Designing a minibinder for a Rieske domain-containing protein

The target is a Rieske domain-containing protein from Branchiostoma, possibly one domain of it: MAAENSRRSGVSEEWRCVGPVEQLRKQKCRRLYAEAGRSQDVALFYVGEKFYALEASCAHAEGPLDQGDIEELNGCYTVVCPLHFYEFNISTGKSESGLRQQTYEVKQEDGNVYVKFGCELHLRRPERK

The starting binder is: GPEIERLVAIYRELIRRYLEEHDFFSAREAIREVKRMGASSETIRYFRREFRRAVPEYERRNQ

Predicted starting complex, target first:
Amino acid sequence: MAAENSRRSGVSEEWRCVGPVEQLRKQKCRRLYAEAGRSQDVALFYVGEKFYALEASCAHAEGPLDQGDIEELNGCYTVVCPLHFYEFNISTGKSESGLRQQTYEVKQEDGNVYVKFGCELHLRRPERK
Amino acid sequence: GPEIERLVAIYRELIRRYLEEHDFFSAREAIREVKRMGASSETIRYFRREFRRAVPEYERRNQ
């Protein structure tokens, strides 16, 4: 039985194209804007020559993880939420505090990056209400 | 270096005082500043843990 909080009701997860690898690898982190609304935005990381995706809103108090410091120790990458400094493993979403950040599957195919997600993800902030 | 160690000692006391006074804005800014000045990752993680301990307990409760 899957955890109910990890599912998007009514829409199947699909591989959503988010852009060319060459563009997206230029930044260690950027915000992907979810068509379903700001609460579903994604932080896309490029660290250790791999892409990772986490929910952009911190599990503790919804701080913007896409603006957090990224730290490395022995090949392990973490992001530090700027509000209260909670730290999350970028590959697993786990925190030593017991909090767990939602992760999403990412792949590269034919020079593009894809995220498995329930709605379209955009590189530019849309005009949203 | 020894300059950074002296800076860390000053910031440790400053951050401790801000946290005791519940001045979380100033404490957060002080931690960011000492990081920009080159304090070690270990030192910064220590300050961040102290910050998290000082945040009101309902934010740390296991839900």

Every structure and outcome here reflects a computer prediction of the interface, and none was measured in a lab.

What happens when isoleucine 31, in the binder's second helix, changes to tryptophan? Predicted binding is reduced. Ile31 rests against the target's Phe85, whereas the tryptophan design finds no reliable placement on the target. The much larger ring probably does not fit the space beside Phe85.

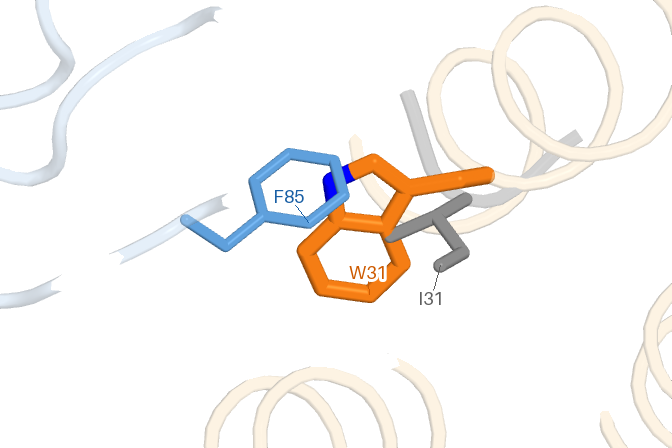
The swap of isoleucine 31 to tryptophan is overlaid on the earlier pose near Phe85, with the old side chain gray, the new one orange and target residues blue. The close-ups each come from a single predicted structure, whose polar contacts are dashed; only those that persist from model to model count as bonds in the text.

How does the starting binder fare with arginine 48, in the third helix, changed to leucine? It is a poorer predicted binder, with no dependable pose. Arg48 forms salt bridges with the target's Asp69 and Glu71 while lying against Val80 and Phe85. Leucine could supply nonpolar contact, but it has no charge to offer the two acids.

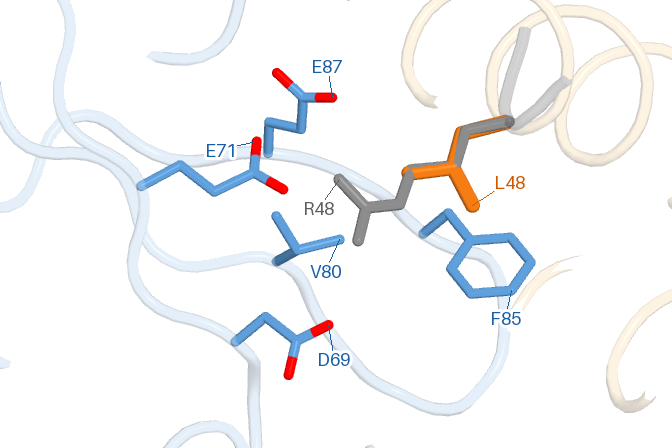
Arginine 48 to leucine is overlaid on the earlier pose beside the target's Asp69, Glu71, Val80, Phe85 and Glu87.

What about arginine 48 to isoleucine? This swap is predicted to impair binding, and the placement is again uncertain. Two differently shaped hydrophobic residues give the same result, which suggests that arginine's charge and reach matter here. The starting binder remains the best design so far.

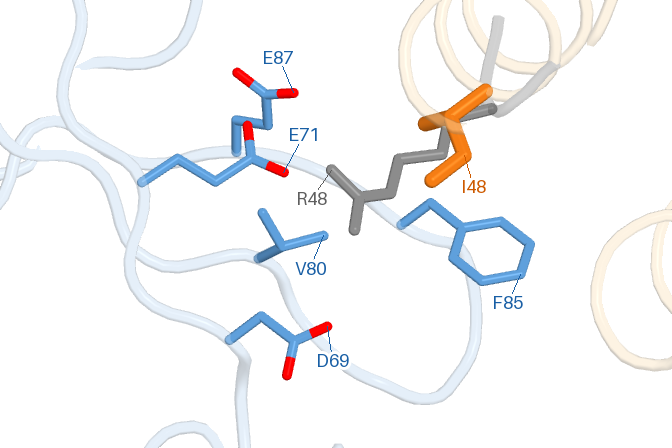
Arginine 48 to isoleucine is shown with the target's Asp69, Glu71, Val80, Phe85 and Glu87.

Farther along the third helix, what does valine 55 to leucine do? Predicted binding is improved. Valine touches the target's His84, and the longer leucine reaches both His84 and Tyr86. The binder also shifts, so that its Arg45 lies against the target's Glu71 in a salt bridge and its Glu57 hydrogen-bonds to the target's His60. The gain may come as much from this reseating as from leucine's own contacts. This becomes the best design so far.

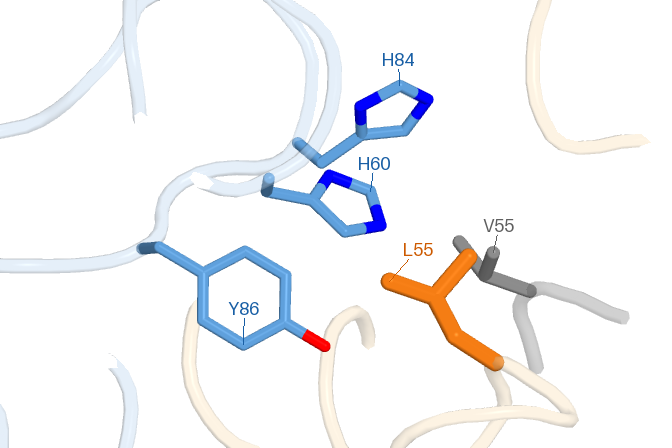
Valine 55 to leucine is shown with the target's His60, His84 and Tyr86.

With Leu55 in place, what comes of arginine 28 to tryptophan, in the second helix? Predicted binding is about the same. Tryptophan preserves arginine's hydrogen bond to the target's Leu83 backbone and its contact with Phe85. It adds a bond to the Pro82 backbone but stops packing against Leu83. Elsewhere, the binder's Arg48 trades Asp69 for Glu87, Arg49 pairs with the target's Glu96, and Leu55 loses Tyr86. Gains and losses seem to cancel, and Arg28 stays.

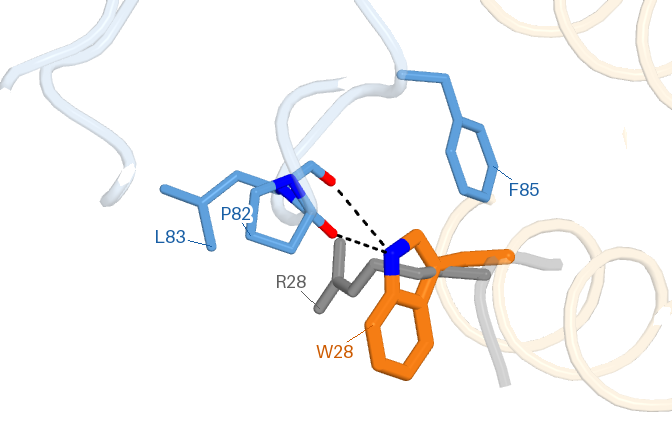
Arginine 28 to tryptophan is shown with the target's Pro82, Leu83 and Phe85.

How does leucine 55 to glutamine compare? The result is a poorer predicted binder. Glutamine still touches the target's His84 but loses Tyr86, and the binder's Arg45 no longer packs against Glu71. A polar amide probably suits these two rings less well than leucine's nonpolar tip, so leucine is retained.

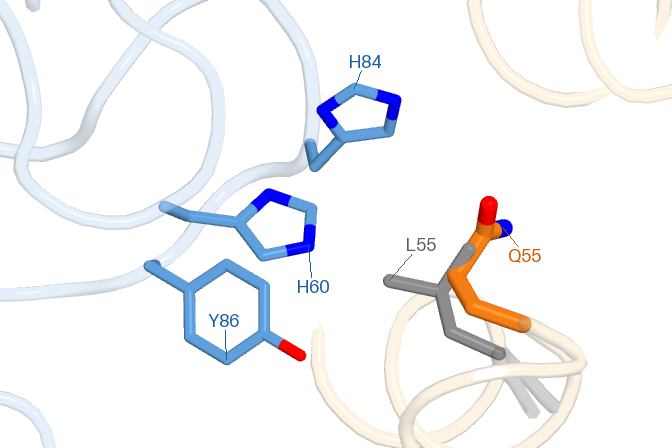
Leucine 55 to glutamine is shown with the target's His60, His84 and Tyr86.

What if arginine 32, in the second helix, changes to glutamate? Predicted binding is essentially unchanged. Arg32 bonded to the target's Pro82 backbone in the starting pose, but now only grazes that residue. Glutamate merely brushes Phe85, and the binder's Arg28 loses its hydrogen bond to Leu83. Neither side chain seems to contribute much, and the swap is not adopted.

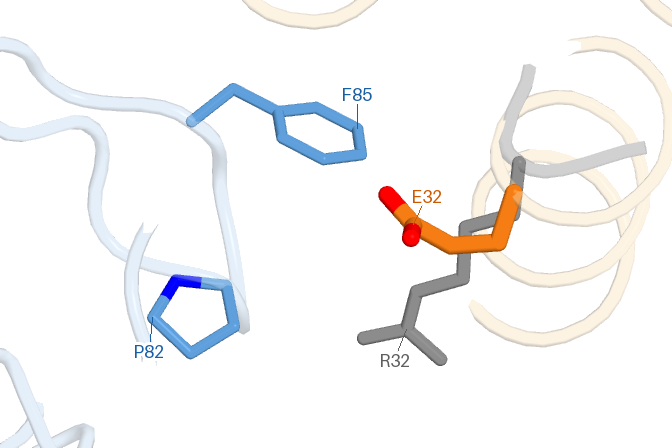
Arginine 32 to glutamate is shown with the target's Pro82 and Phe85.

What is the joint effect of arginine 48 to glutamine, arginine 52 to histidine and glutamate 57 to histidine, all in the third helix? Predicted binding is sharply reduced, and no credible pose emerges. In the best design so far, Arg52 hydrogen-bonds to the target's Phe85 backbone, lies against Phe85 and Tyr86, and forms salt bridges with Glu87 and Glu96. Removing it along with Arg48 takes away the partners of four target acids, a plausible cause, though Glu57 and its bond to His60 go too.

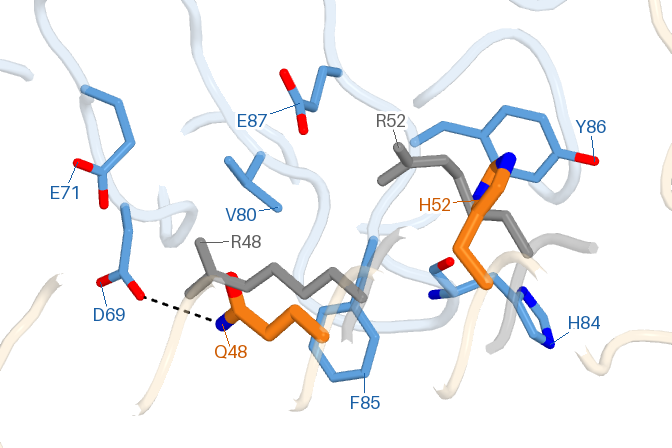
Arginine 52 to histidine and arginine 48 to glutamine are shown with the target's Asp69, Glu71, Val80 and His84 through Glu87.

How about arginine 28 to tyrosine, arginine 52 to methionine and, at the end of the third helix, asparagine 62 to tyrosine? This is a far poorer predicted binder, and its position is unresolved. Asn62 only skims the target's Glu96 and Ser97, and position 28 has already tolerated an aromatic ring. Suspicion therefore falls on methionine, which cannot form Arg52's salt bridges, but this design does not isolate it.

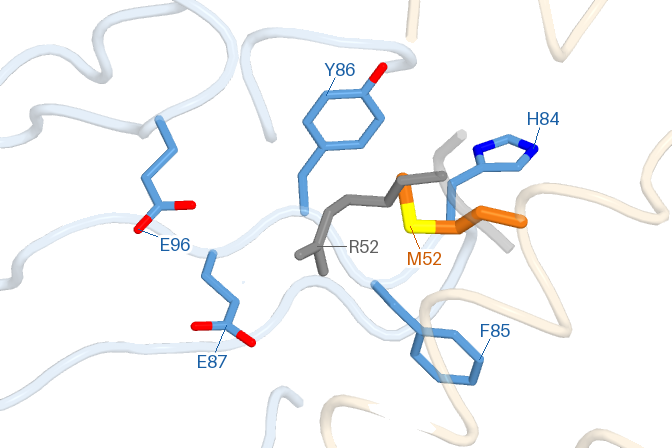
Arginine 52 to methionine is shown with the target's His84, Phe85, Tyr86, Glu87 and Glu96.

What does arginine 52 to glutamate do by itself? It is predicted to impair binding severely, leaving no trustworthy pose. Glutamate cannot donate a hydrogen bond to the target's Phe85 backbone, and it would bring a negative charge toward Glu87 and Glu96. This single swap shows that the position is sensitive, although lost contacts and added repulsion could both contribute.

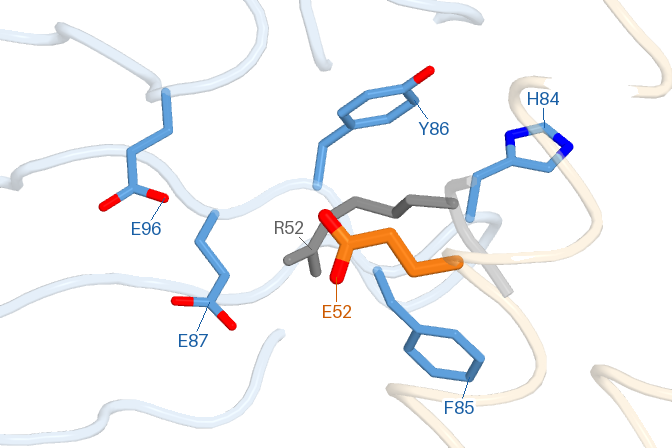
Arginine 52 to glutamate is shown with the target's His84, Phe85, Tyr86, Glu87 and Glu96.

What follows from phenylalanine 51 to tyrosine, leucine 55 to methionine and tyrosine 58 to glutamate, all on the third helix? Predicted binding is greatly reduced, with no settled placement. Phe51 sits against the target's His84 and Phe85, Leu55 against His84 and Tyr86, and Tyr58 at the edge of Tyr86. Adding a hydroxyl, a more flexible chain and a charge may disturb this ring-rich patch, but their effects cannot be separated.

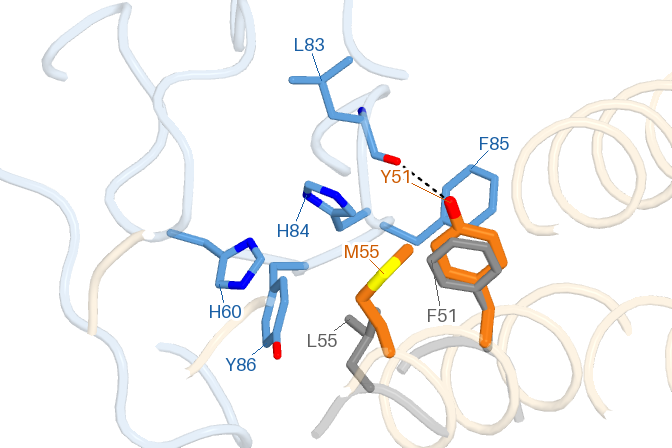
Phenylalanine 51 to tyrosine and leucine 55 to methionine are shown with the target's His60 and Leu83 through Tyr86.

And arginine 48 to histidine with leucine 55 to phenylalanine and glutamate 57 to glutamine? The combination is a much poorer predicted binder and lacks a convincing pose. Histidine is shorter than arginine and mostly neutral, so it is unlikely to bridge the target's Asp69 and Glu71. That fits the other swaps at position 48, though crowding by Phe55 or altered contact between position 57 and the target's His60 could also matter.

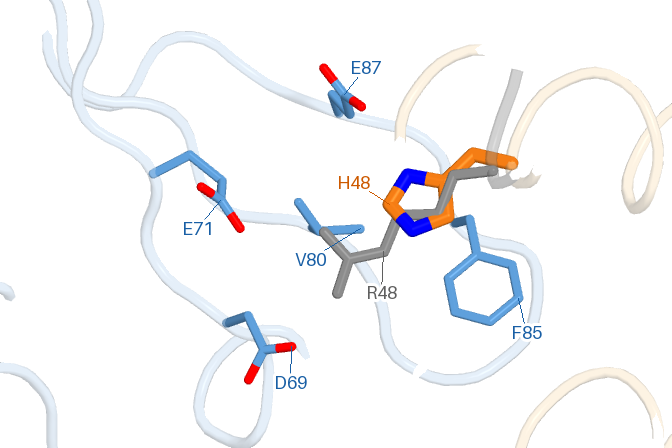
Arginine 48 to histidine is shown with the target's Asp69, Glu71, Val80, Phe85 and Glu87.

What about phenylalanine 51 to tyrosine, arginine 52 to tyrosine and glutamate 57 to glutamine? Together they are predicted to impair binding heavily, and the binder cannot be placed with confidence. Tyrosine at position 52 might lie against the target's rings, but it cannot form salt bridges with Glu87 and Glu96. The other two swaps may share responsibility. The design carrying only Leu55 is still the best so far.

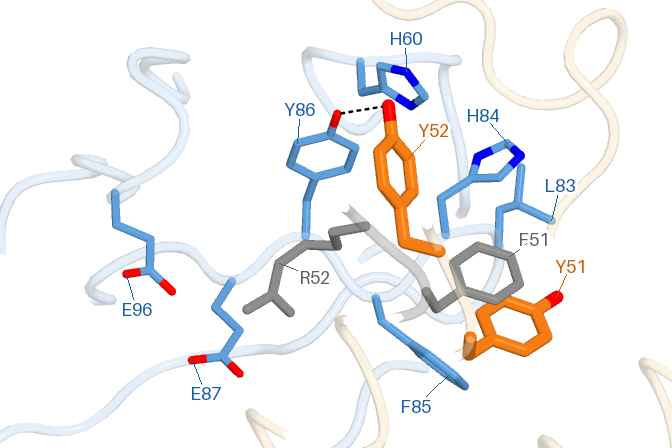
Arginine 52 to tyrosine and phenylalanine 51 to tyrosine are shown with the target's His60, Leu83 through Glu87, and Glu96.

Back on the second helix, how does arginine 32 to histidine fare? It makes a better predicted binder. Where arginine hardly reaches the target's Pro82, histidine hydrogen-bonds to its backbone and nestles against both Pro82 and Phe85. The binder's Lys35 also comes to rest against the target's Asp69. A compact ring that can donate a hydrogen bond appears to suit this spot better than either arginine or glutamate. His32 joins Leu55 in the best design so far.

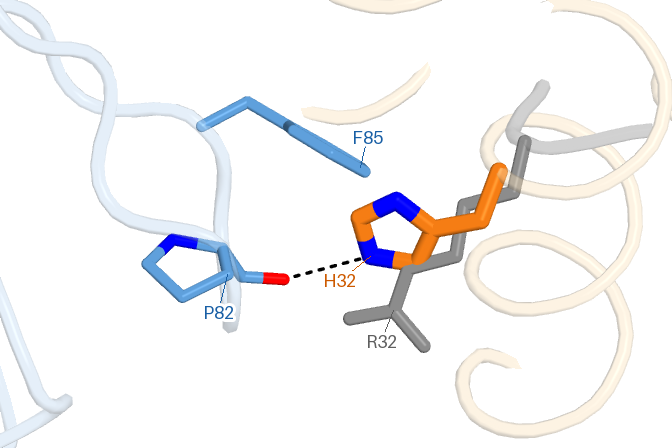
Arginine 32 to histidine is shown with the target's Pro82 and Phe85.

What happens with glutamate 42 to alanine, early in the third helix? Predicted binding stays roughly level. Neither residue keeps up a contact with the target, and a new contact between the binder's Arg61 and the target's Leu99 brings no clear benefit. Glu42 stays.

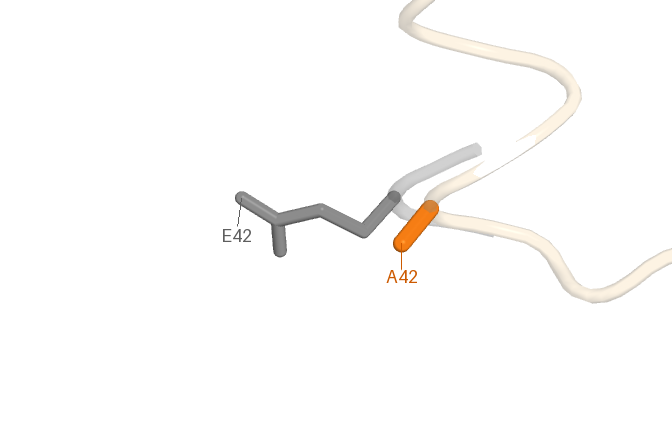
Glutamate 42 to alanine is shown with no target residue close enough to draw.

What do serine 40 to alanine in a loop, and proline 56 to alanine and glutamate 57 to aspartate in the third helix, do together? Predicted binding is improved. Position 40 has no lasting target contact either way, and Ala56, unlike the proline, just reaches the target's Tyr86. The shorter Asp57 gives up the hydrogen bond to the target's His60, which the binder's Glu59 now makes instead. Replacing proline may let the helix settle differently, but no single swap can be credited. All three carry forward.

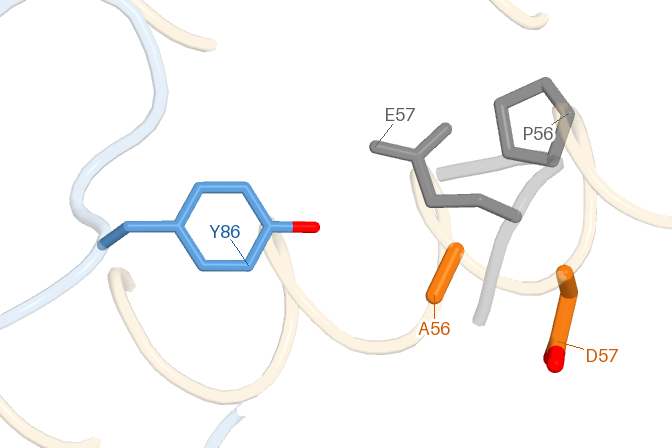
Glutamate 57 to aspartate and proline 56 to alanine are shown near the target's Tyr86, with the old binder overlaid on the new pose.

What does glutamate 59 to arginine, late in the third helix, do to that design? Predicted binding is strongly reduced. Arginine still hydrogen-bonds to the target's His60, so the contacts do not explain the drop. Reversing the charge or lengthening the side chain may be unfavorable here, and Glu59 is kept.

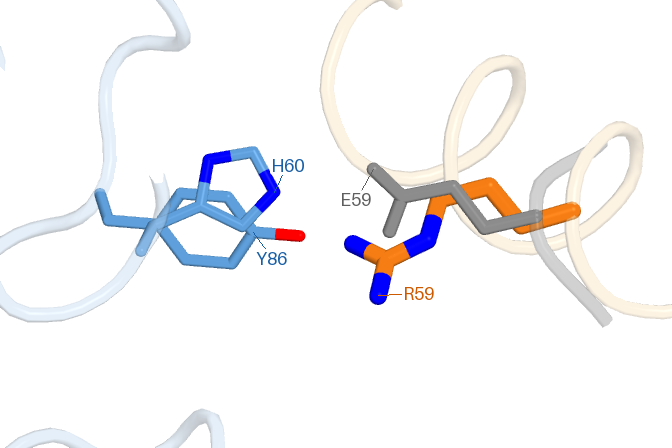
Glutamate 59 to arginine is shown with the target's His60 and Tyr86.

The best design overall carries His32, Ala40, Leu55, Ala56 and Asp57. It is a far better predicted binder than the starting one, with a confidently modelled interface.

Its sequence is: GPEIERLVAIYRELIRRYLEEHDFFSAREAIHEVKRMGAASETIRYFRREFRRALADYERRNQ

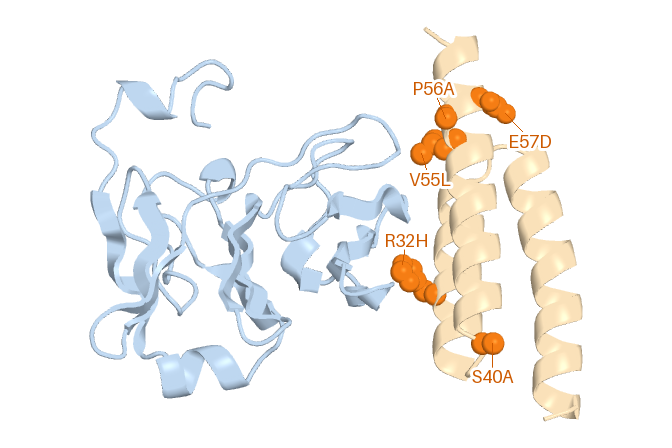
The final complex shows the target in pale blue and the binder in pale orange, with side chains that differ from the start as orange spheres.

For this target, the predictions favor a binder that surrounds Phe85 with close-fitting side chains and meets the nearby acids with positive charge. The binder's Arg48 and Arg52 do both: the first pairs with Asp69 and Glu71, and the second with Glu87 while bonding to the Phe85 backbone. Every design that replaces either one is a poorer predicted binder. The binder's Lys35 and Arg45 add salt bridges to Asp69 and Glu71, though neither was varied.

Around that core, the predictions favor isoleucine over tryptophan at binder position 31, a histidine at 32 to meet the target's Pro82 and Phe85, and leucine at 55 against His84. Phe51 touches the target's His84 and Phe85 and is sensible to keep, although it was changed only in combination. Position 28 accepts arginine or tryptophan, and position 42 makes little difference. The swaps to avoid are neutral residues at 48, neutral or acidic ones at 52, a bulky ring at 31, glutamine at 55, and arginine at 59, where glutamate is the preferred partner for the target's His60.